# Shaping a nanobody against a DUF4019 domain protein

The target is a DUF4019 domain-containing protein from the Telluria group, and the sequence shown may be just one domain of it.

Target sequence: MKALSSLVLSAACLFSAAAGAANAPEVDDAQKAAQSWLAVADPGNYASTWDGAAKLFQHGVSKEEWVKALSSLRPGLGQVNSRKLKSGQYSKSLPGLPDGDYVIVQYDTEFEKRAKSIETVTLLREADGAWRVAGYFIN

Starting nanobody: QLQLVESGGGLVQAGGSLRLSCTASGSVSLMGWFRQGPGKEREFVAYIAGYGGTTYYADSVKGRFTISRDNAKNTLYLQMNSLKSEDTAVYYCAARRIPLNPGSAVWGKGTRVTVSS

The two are predicted to dock like this:
Amino acid sequence: MKALSSLVLSAACLFSAAAGAANAPEVDDAQKAAQSWLAVADPGNYASTWDGAAKLFQHGVSKEEWVKALSSLRPGLGQVNSRKLKSGQYSKSLPGLPDGDYVIVQYDTEFEKRAKSIETVTLLREADGAWRVAGYFIN
Amino acid sequence: QLQLVESGGGLVQAGGSLRLSCTASGSVSLMGWFRQGPGKEREFVAYIAGYGGTTYYADSVKGRFTISRDNAKNTLYLQMNSLKSEDTAVYYCAARRIPLNPGSAVWGKGTRVTVSS
């Protein structure tokens, strides 16, 4: 039974940072897209992160709401001092989302004002074959 | 705390129709229906985005089921037509407020649908 708890997503999808992330071709492509997207987010270009996100994401939150949410979150963390891939996992389904091609990428991230954080970036493969961000959260 | 309450389940003969409802206790951005049949894993049925109203359907229900929502009432609907015995399941509503936490969803307790032949 896969849909019993939120821990199913976290526990079932995690790989060790050293080994598991490199085993699936989808994970490699998706994490490149995640890195590119985060490179836009880190300097504060939050509107552009919305523009580059998956349609599923855009249809779930307006650009204005998204910019407000990130503007209330990221400045308090300060600059990124390090970001290390923790895990990546491919899945055809995620709890509470439509079926599709997903990769969940997690990073161990040190921010200037918060030394231990986990960034989770969810990527969705869209109809044109591109991986686009469908979700982002810290901790 | 966000809560979801489903209703509208029941017993229906094959070929019949039912309409499920799910009411959220607060504003939500993304809502969907999932189901779990006897001895099976929970599976995706239909999903509707709050902004733009884009809908998604599992192949097994396309053309037979219609998802819709009434944002003023915070209510999600699933119109189920041409029901088959394979549609027998507990139907669950799921929702999110915003996609800042893509791994989390709030679930209702479910409503049972039984399709008899």

The site on the target combines a helical patch (K55, L56, F57, H59 and G60, followed by V61), a loop from L94 to D99, and the strand residues A134 and F137. Every structure and change in binding described here is computed, and none is measured. Each trial mutates the current lead, the best-ranked nanobody so far, and is compared with it.

## Binder positions near the target helix

Q: Binder Y51 rests against target H59, and their backbones share a hydrogen bond. What does Y51→P do?

A: It is predicted to strengthen binding greatly, and the variant becomes the current lead. P51 has no lasting contact with the target, and binder T54 stops leaning on target H59, so the contacts do not explain the gain. Proline may stiffen the binder loop in a useful shape.

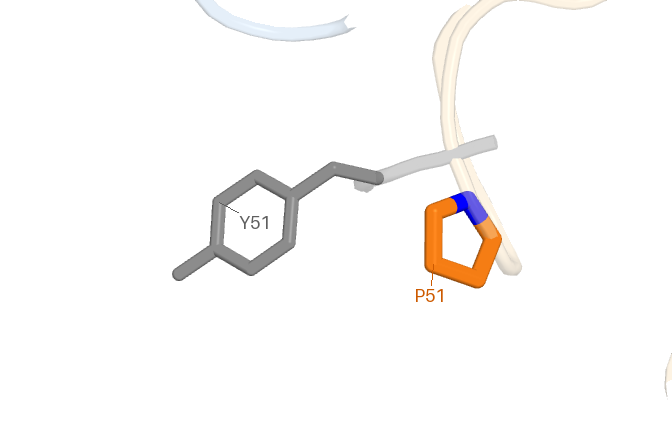
Y51→P, with the old binder overlaid on the new pose, the old side chain gray and the new one orange; target residues, blue in other close-ups, are too distant to be drawn. Only one of the repeated predictions is pictured each time, with dashes for its possible hydrogen bonds; only those that persist from model to model count as bonds in the text.

Q: Binder G50 grazes target H59, while binder R96 lies against target L97 and hydrogen-bonds to the backbone of target P95. What follows from G50→A with R96→K?

A: The pair is predicted to weaken binding sharply and is dropped. A50 still only grazes H59, and K96 meets target G96 and L97 without the hydrogen bond. That missing bond or the loss of glycine's flexibility could be responsible.

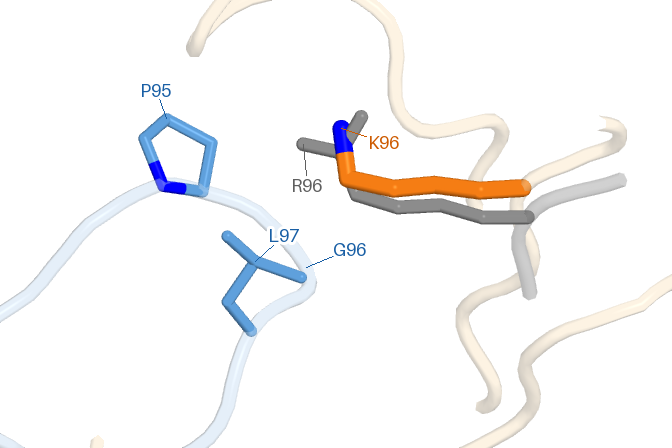
R96→K beside target P95, G96 and L97.

Q: What if binder G50, at the edge of target H59, changes alone through G50→R?

A: A large weakening of binding is predicted, so glycine stays. The arginine cannot be placed reliably, which leaves its contacts unknown. The position may have little room, or need a backbone shape that glycine adopts most easily.

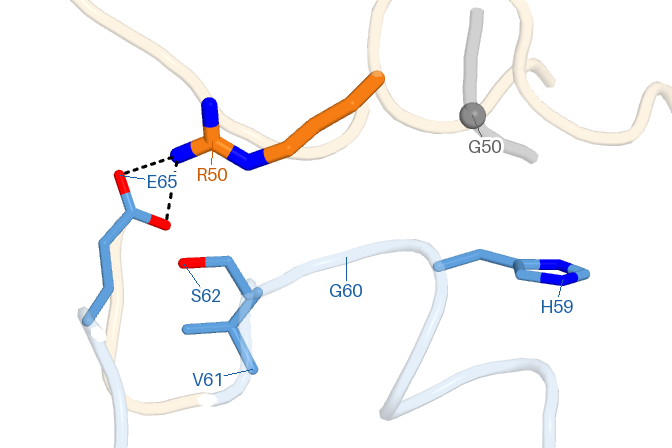
G50→R with target H59, G60, V61, S62 and E65.

Q: Binder L30 sits against target H59 and G60. How does L30→N fare?

A: This mutation is predicted to strengthen binding and joins the current lead. N30 stays against G60 and hydrogen-bonds to its backbone. Binder T54 regains contact with target H59 and binder Y56 hydrogen-bonds to it, although binder Y47 loses a bond to the backbone of target G96. Glycine leaves the target's backbone accessible, which probably suits a small polar partner.

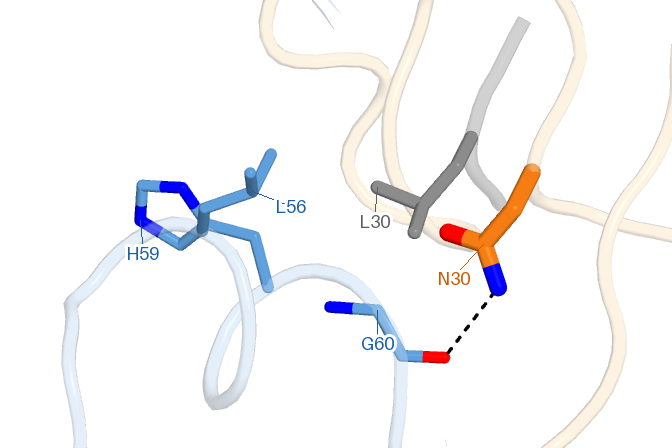
L30→N near target L56, H59 and G60.

Q: Binder N30 bonds to the backbone of target G60, and binder I98 just reaches target V61. What comes of N30→Y with I98→F?

A: Together they are predicted to weaken binding, and neither is kept. Y30 touches target L56 and G60 but now bonds to the backbones of target L56 and F57, while F98 meets target V61 and W66. Target H59 loses its contact with binder A49 and its bond to binder Y56, so the added bulk may shift the fit along the helix.

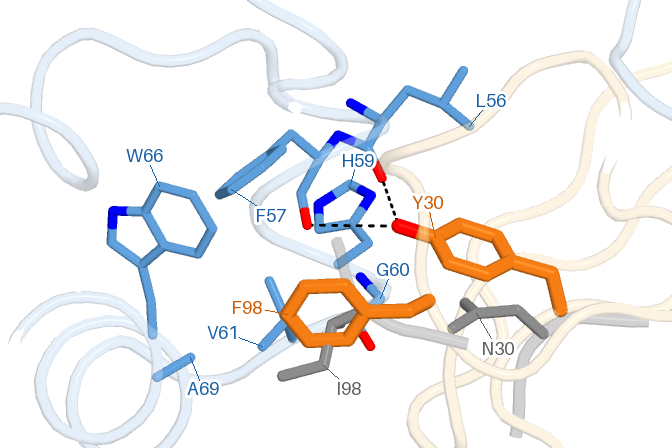
N30→Y and I98→F among target L56, F57, H59, G60, V61 and W66.

Q: With N30 in place, binder G50 skims target H59 and G60. What does G50→R do in this setting?

A: Binding is again predicted to weaken greatly, and the current lead stands. R50 settles against H59, but binder N30 loses both its contact and its hydrogen bond with G60. Making room for arginine seems to displace this neighbor.

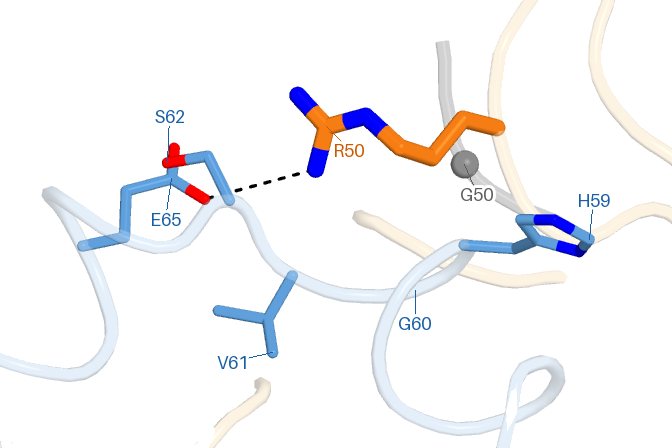
G50→R alongside target H59, G60, V61, S62 and E65.

## The binder's long loop and framework face

Q: Binder P99 has no stable target contact, and binder P102 only brushes target P95 and T122. What is the effect of P99→K with P102→E?

A: Predicted binding is essentially unchanged, and both prolines stay. K99 finds no steady partner, E102 just reaches target F137, and binder N101 loses contact with F137. Neither charge forms a salt bridge, which may be why they add little.

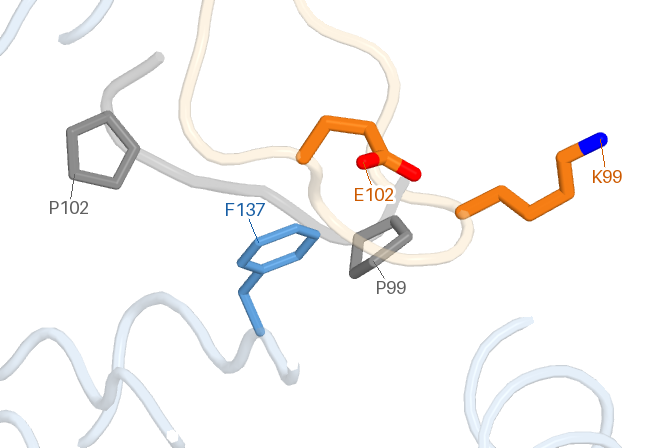
P102→E and P99→K with target F137, the old binder overlaid on the new pose.

Q: Binder Y47 lies across target L56, L97 and P98. What happens with Y47→T?

A: The mutation is predicted to weaken binding severely and is set aside. T47 has no dependable modelled position. Threonine is probably too short to span the target's helix and loop as tyrosine does.

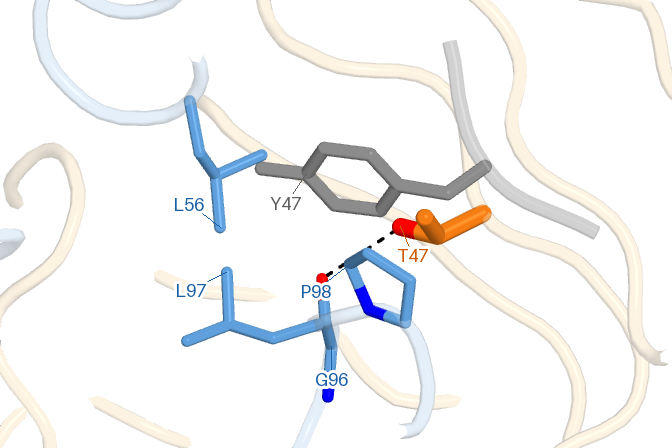
Y47→T facing target L56, G96, L97 and P98.

Q: How does Y47→I do, replacing the same binder ring over target L56, L97 and P98?

A: Here too, predicted binding weakens greatly, and tyrosine remains. The placement of I47 is uncertain, but the result suggests that hydrophobicity alone cannot replace a broad, flat ring.

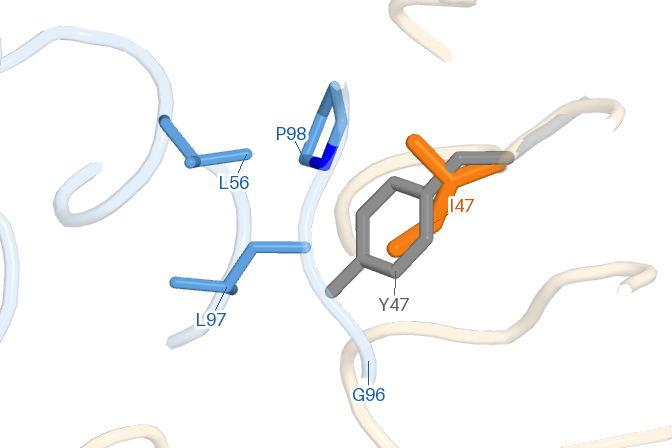
Y47→I facing target L56, G96, L97 and P98.

Q: The backbone of binder L100 hydrogen-bonds to that of target Y136. What does L100→N change?

A: It is predicted to weaken binding, so leucine is retained. N100 keeps the backbone bond and touches target W66, while the bond to target G60 passes from binder N30 to binder S29. A polar amide may be a poorer match for these largely nonpolar surroundings.

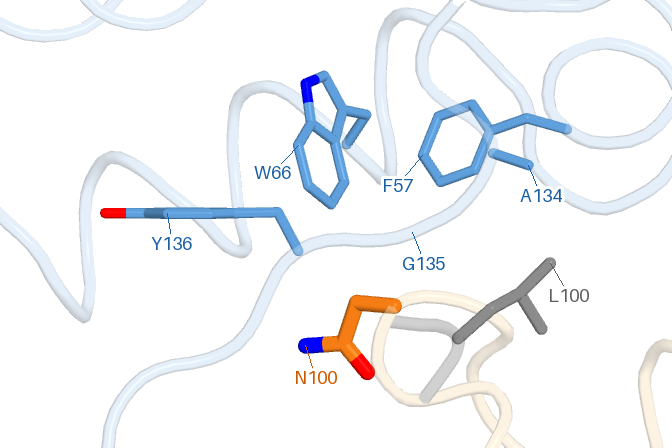
L100→N among target F57, W66, A134, G135 and Y136.

Q: Binder Y47 covers target L56, L97 and P98, and binder R96 touches target L97 and bonds to the backbone of target P95. What about Y47→H with R96→Q?

A: Much weaker binding is predicted, and both are discarded. Q96 preserves arginine's contacts. H47 keeps L97 and P98 and bonds to the backbone of target G96, but no longer reaches L56. Binder N30 also leaves target G60, and binder F34 leaves target L97. The smaller ring is a plausible cause, though this trial does not isolate it.

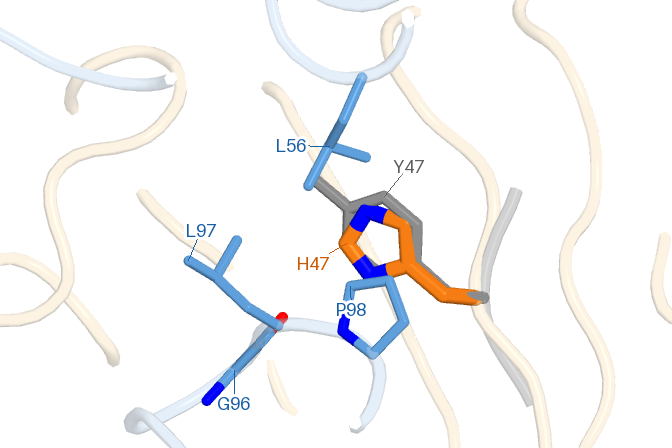
Y47→H next to target L56, G96, L97 and P98.

Q: What results when Y47→L alone replaces the binder tyrosine resting on target L56, L97 and P98?

A: Leucine is predicted to weaken binding by a wide margin and is not adopted. L47 reaches only P98, and binder N30 parts from target G60 as binder S29 bonds there. Like the other replacements, leucine seems to lack the reach to join helix and loop.

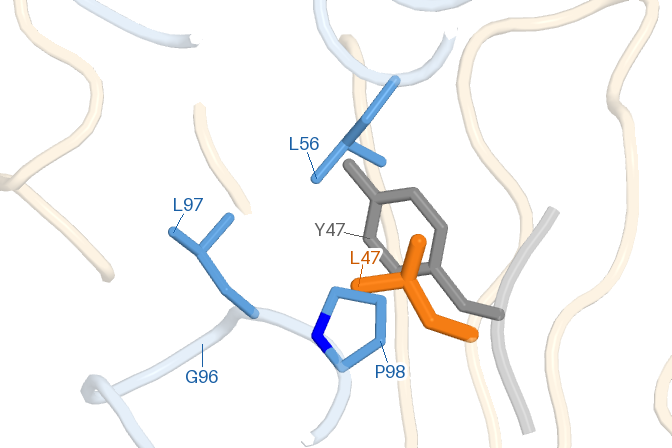
Y47→L next to target L56, G96, L97 and P98.

Q: Binder Y56 touches target L56 and P98 and hydrogen-bonds to target H59, while binder P102 skims target P95 and T122. How do Y56→W and P102→Y fare together?

A: They are predicted to weaken binding, leaving the current lead as it is. W56 keeps the nonpolar contacts but loses the bond to H59. Y102 fits against target L97, T122, A134 and G135 and bonds to the A134 backbone, while binder N30 comes away from target G60. The losses at the helix may outweigh the new contacts.

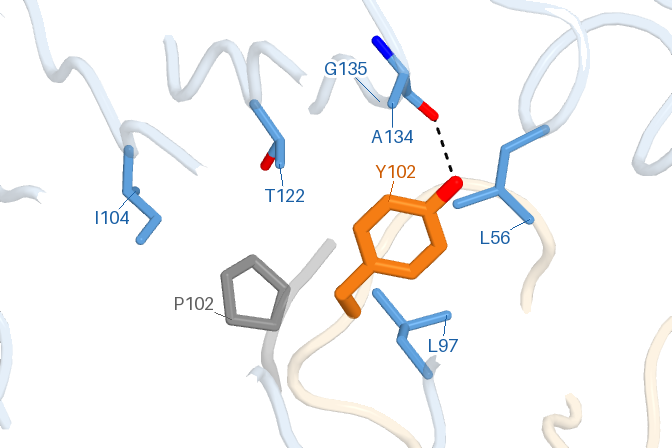
P102→Y among target L56, L97, I104, T122, A134 and G135.

## Across the target's loop, helix and strand

Q: Binder G52 has no regular target partner, and binder R96 rests on target L97 and bonds to the backbone of target P95. What do G52→R and R96→H bring?

A: The combination is predicted to strengthen binding, and both enter the current lead. R52 makes no steady contact. H96 keeps arginine's interactions and adds target G96. Binder I98 now meets target F137, and binder L100 meets target F57 and G60. The more compact histidine may let the long loop sit closer, but the gain cannot be assigned to either mutation alone.

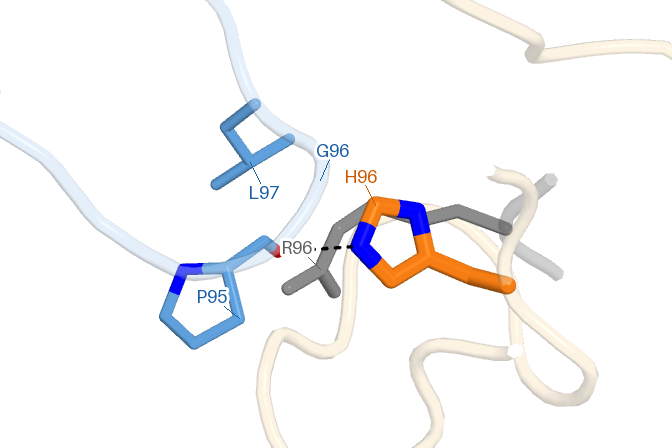
R96→H beside target P95, G96 and L97.

Q: Binder N30 still touches target G60 and bonds to its backbone. What does N30→F do?

A: Binding is predicted to weaken steeply, so asparagine stays. F30 touches G60, but its side chain cannot form that bond. Binder Y47, A49 and L100 lose contact with target L56, H59 and G60 respectively, suggesting that the ring disturbs the fit along the helix.

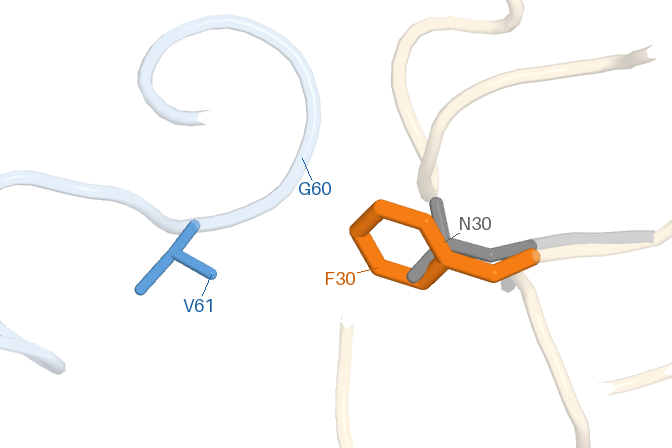
N30→F with target G60 and V61, the old binder overlaid on the new pose.

Q: Binder L100 now lies against target F57 and G60. What comes of L100→M?

A: Predicted binding stays about level, and the current lead keeps leucine. M100 holds those contacts and extends to target L56 and L97, while binder I98 loses target F137. Either hydrophobic side chain appears to serve.

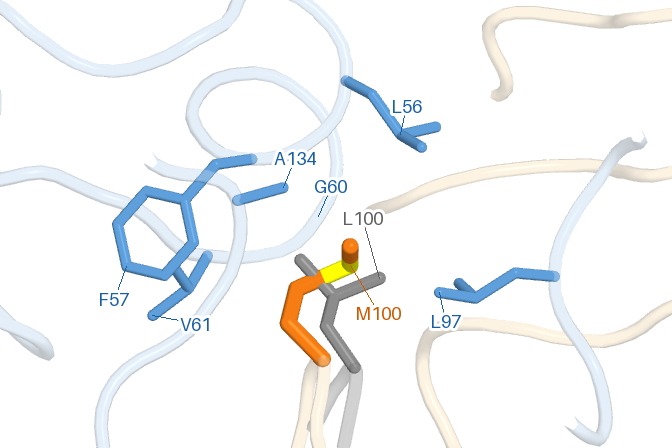
L100→M among target L56, F57, G60 and L97, the old binder overlaid on the new pose.

Q: Binder T54 leans on target H59, and binder N101 on target F137. What is the result of T54→S with N101→D?

A: The pair is predicted to weaken binding and is not carried forward. Both residues keep their partners, and S54 adds a hydrogen bond to H59, but binder I98 loses F137 and binder L100 loses target G60. A charge beside the nonpolar ring may be costly, as may the loss of threonine's methyl group.

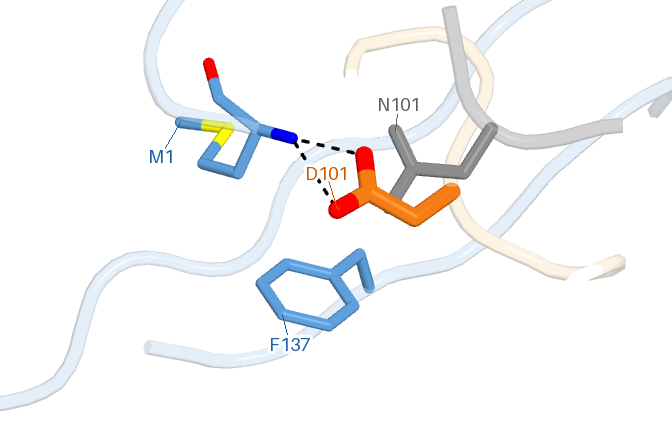
N101→D near target M1 and F137.

## The whole interface

The best design overall carries L30→N, Y51→P, G52→R and R96→H. It is predicted to bind far more strongly than the start, and its interface is modelled with confidence.

Final nanobody: QLQLVESGGGLVQAGGSLRLSCTASGSVSNMGWFRQGPGKEREFVAYIAGPRGTTYYADSVKGRFTISRDNAKNTLYLQMNSLKSEDTAVYYCAAHRIPLNPGSAVWGKGTRVTVSS

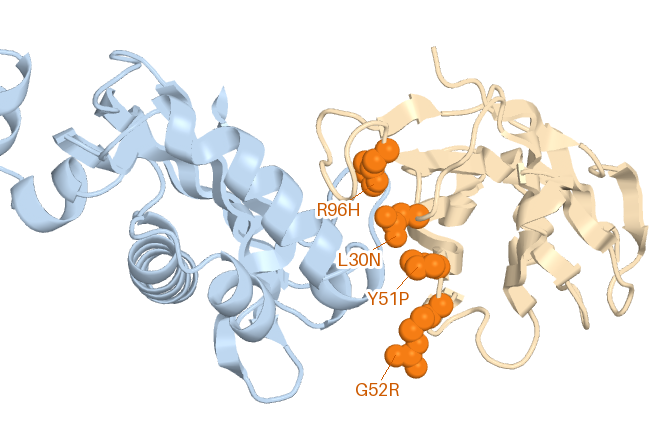
The whole final complex, with the target pale blue, the binder pale orange and side chains that differ from the start as orange spheres.

At the target helix, the predictions favor a small polar side chain at binder position 30, bonding to the backbone of target G60. Binder A49, T54 and Y56 surround target H59, with glycine favored at binder position 50 and proline at 51. Binder position 47 calls for tyrosine, whose ring links target L56 to L97 and P98.

Binder F34, F44 and W107, never varied, cover the target loop with aromatic rings. Binder H96 bonds to the backbone of target P95 and is favored in company with binder R52. Leucine or methionine suits binder position 100, while binder I98 and N101 lie against target F137.

The predictions argue against smaller side chains at binder position 47, arginine at 50, aromatic bulk at 30 and a polar amide at 100. They also tend to disfavor new contacts that come at the expense of the hold on target H59 and G60.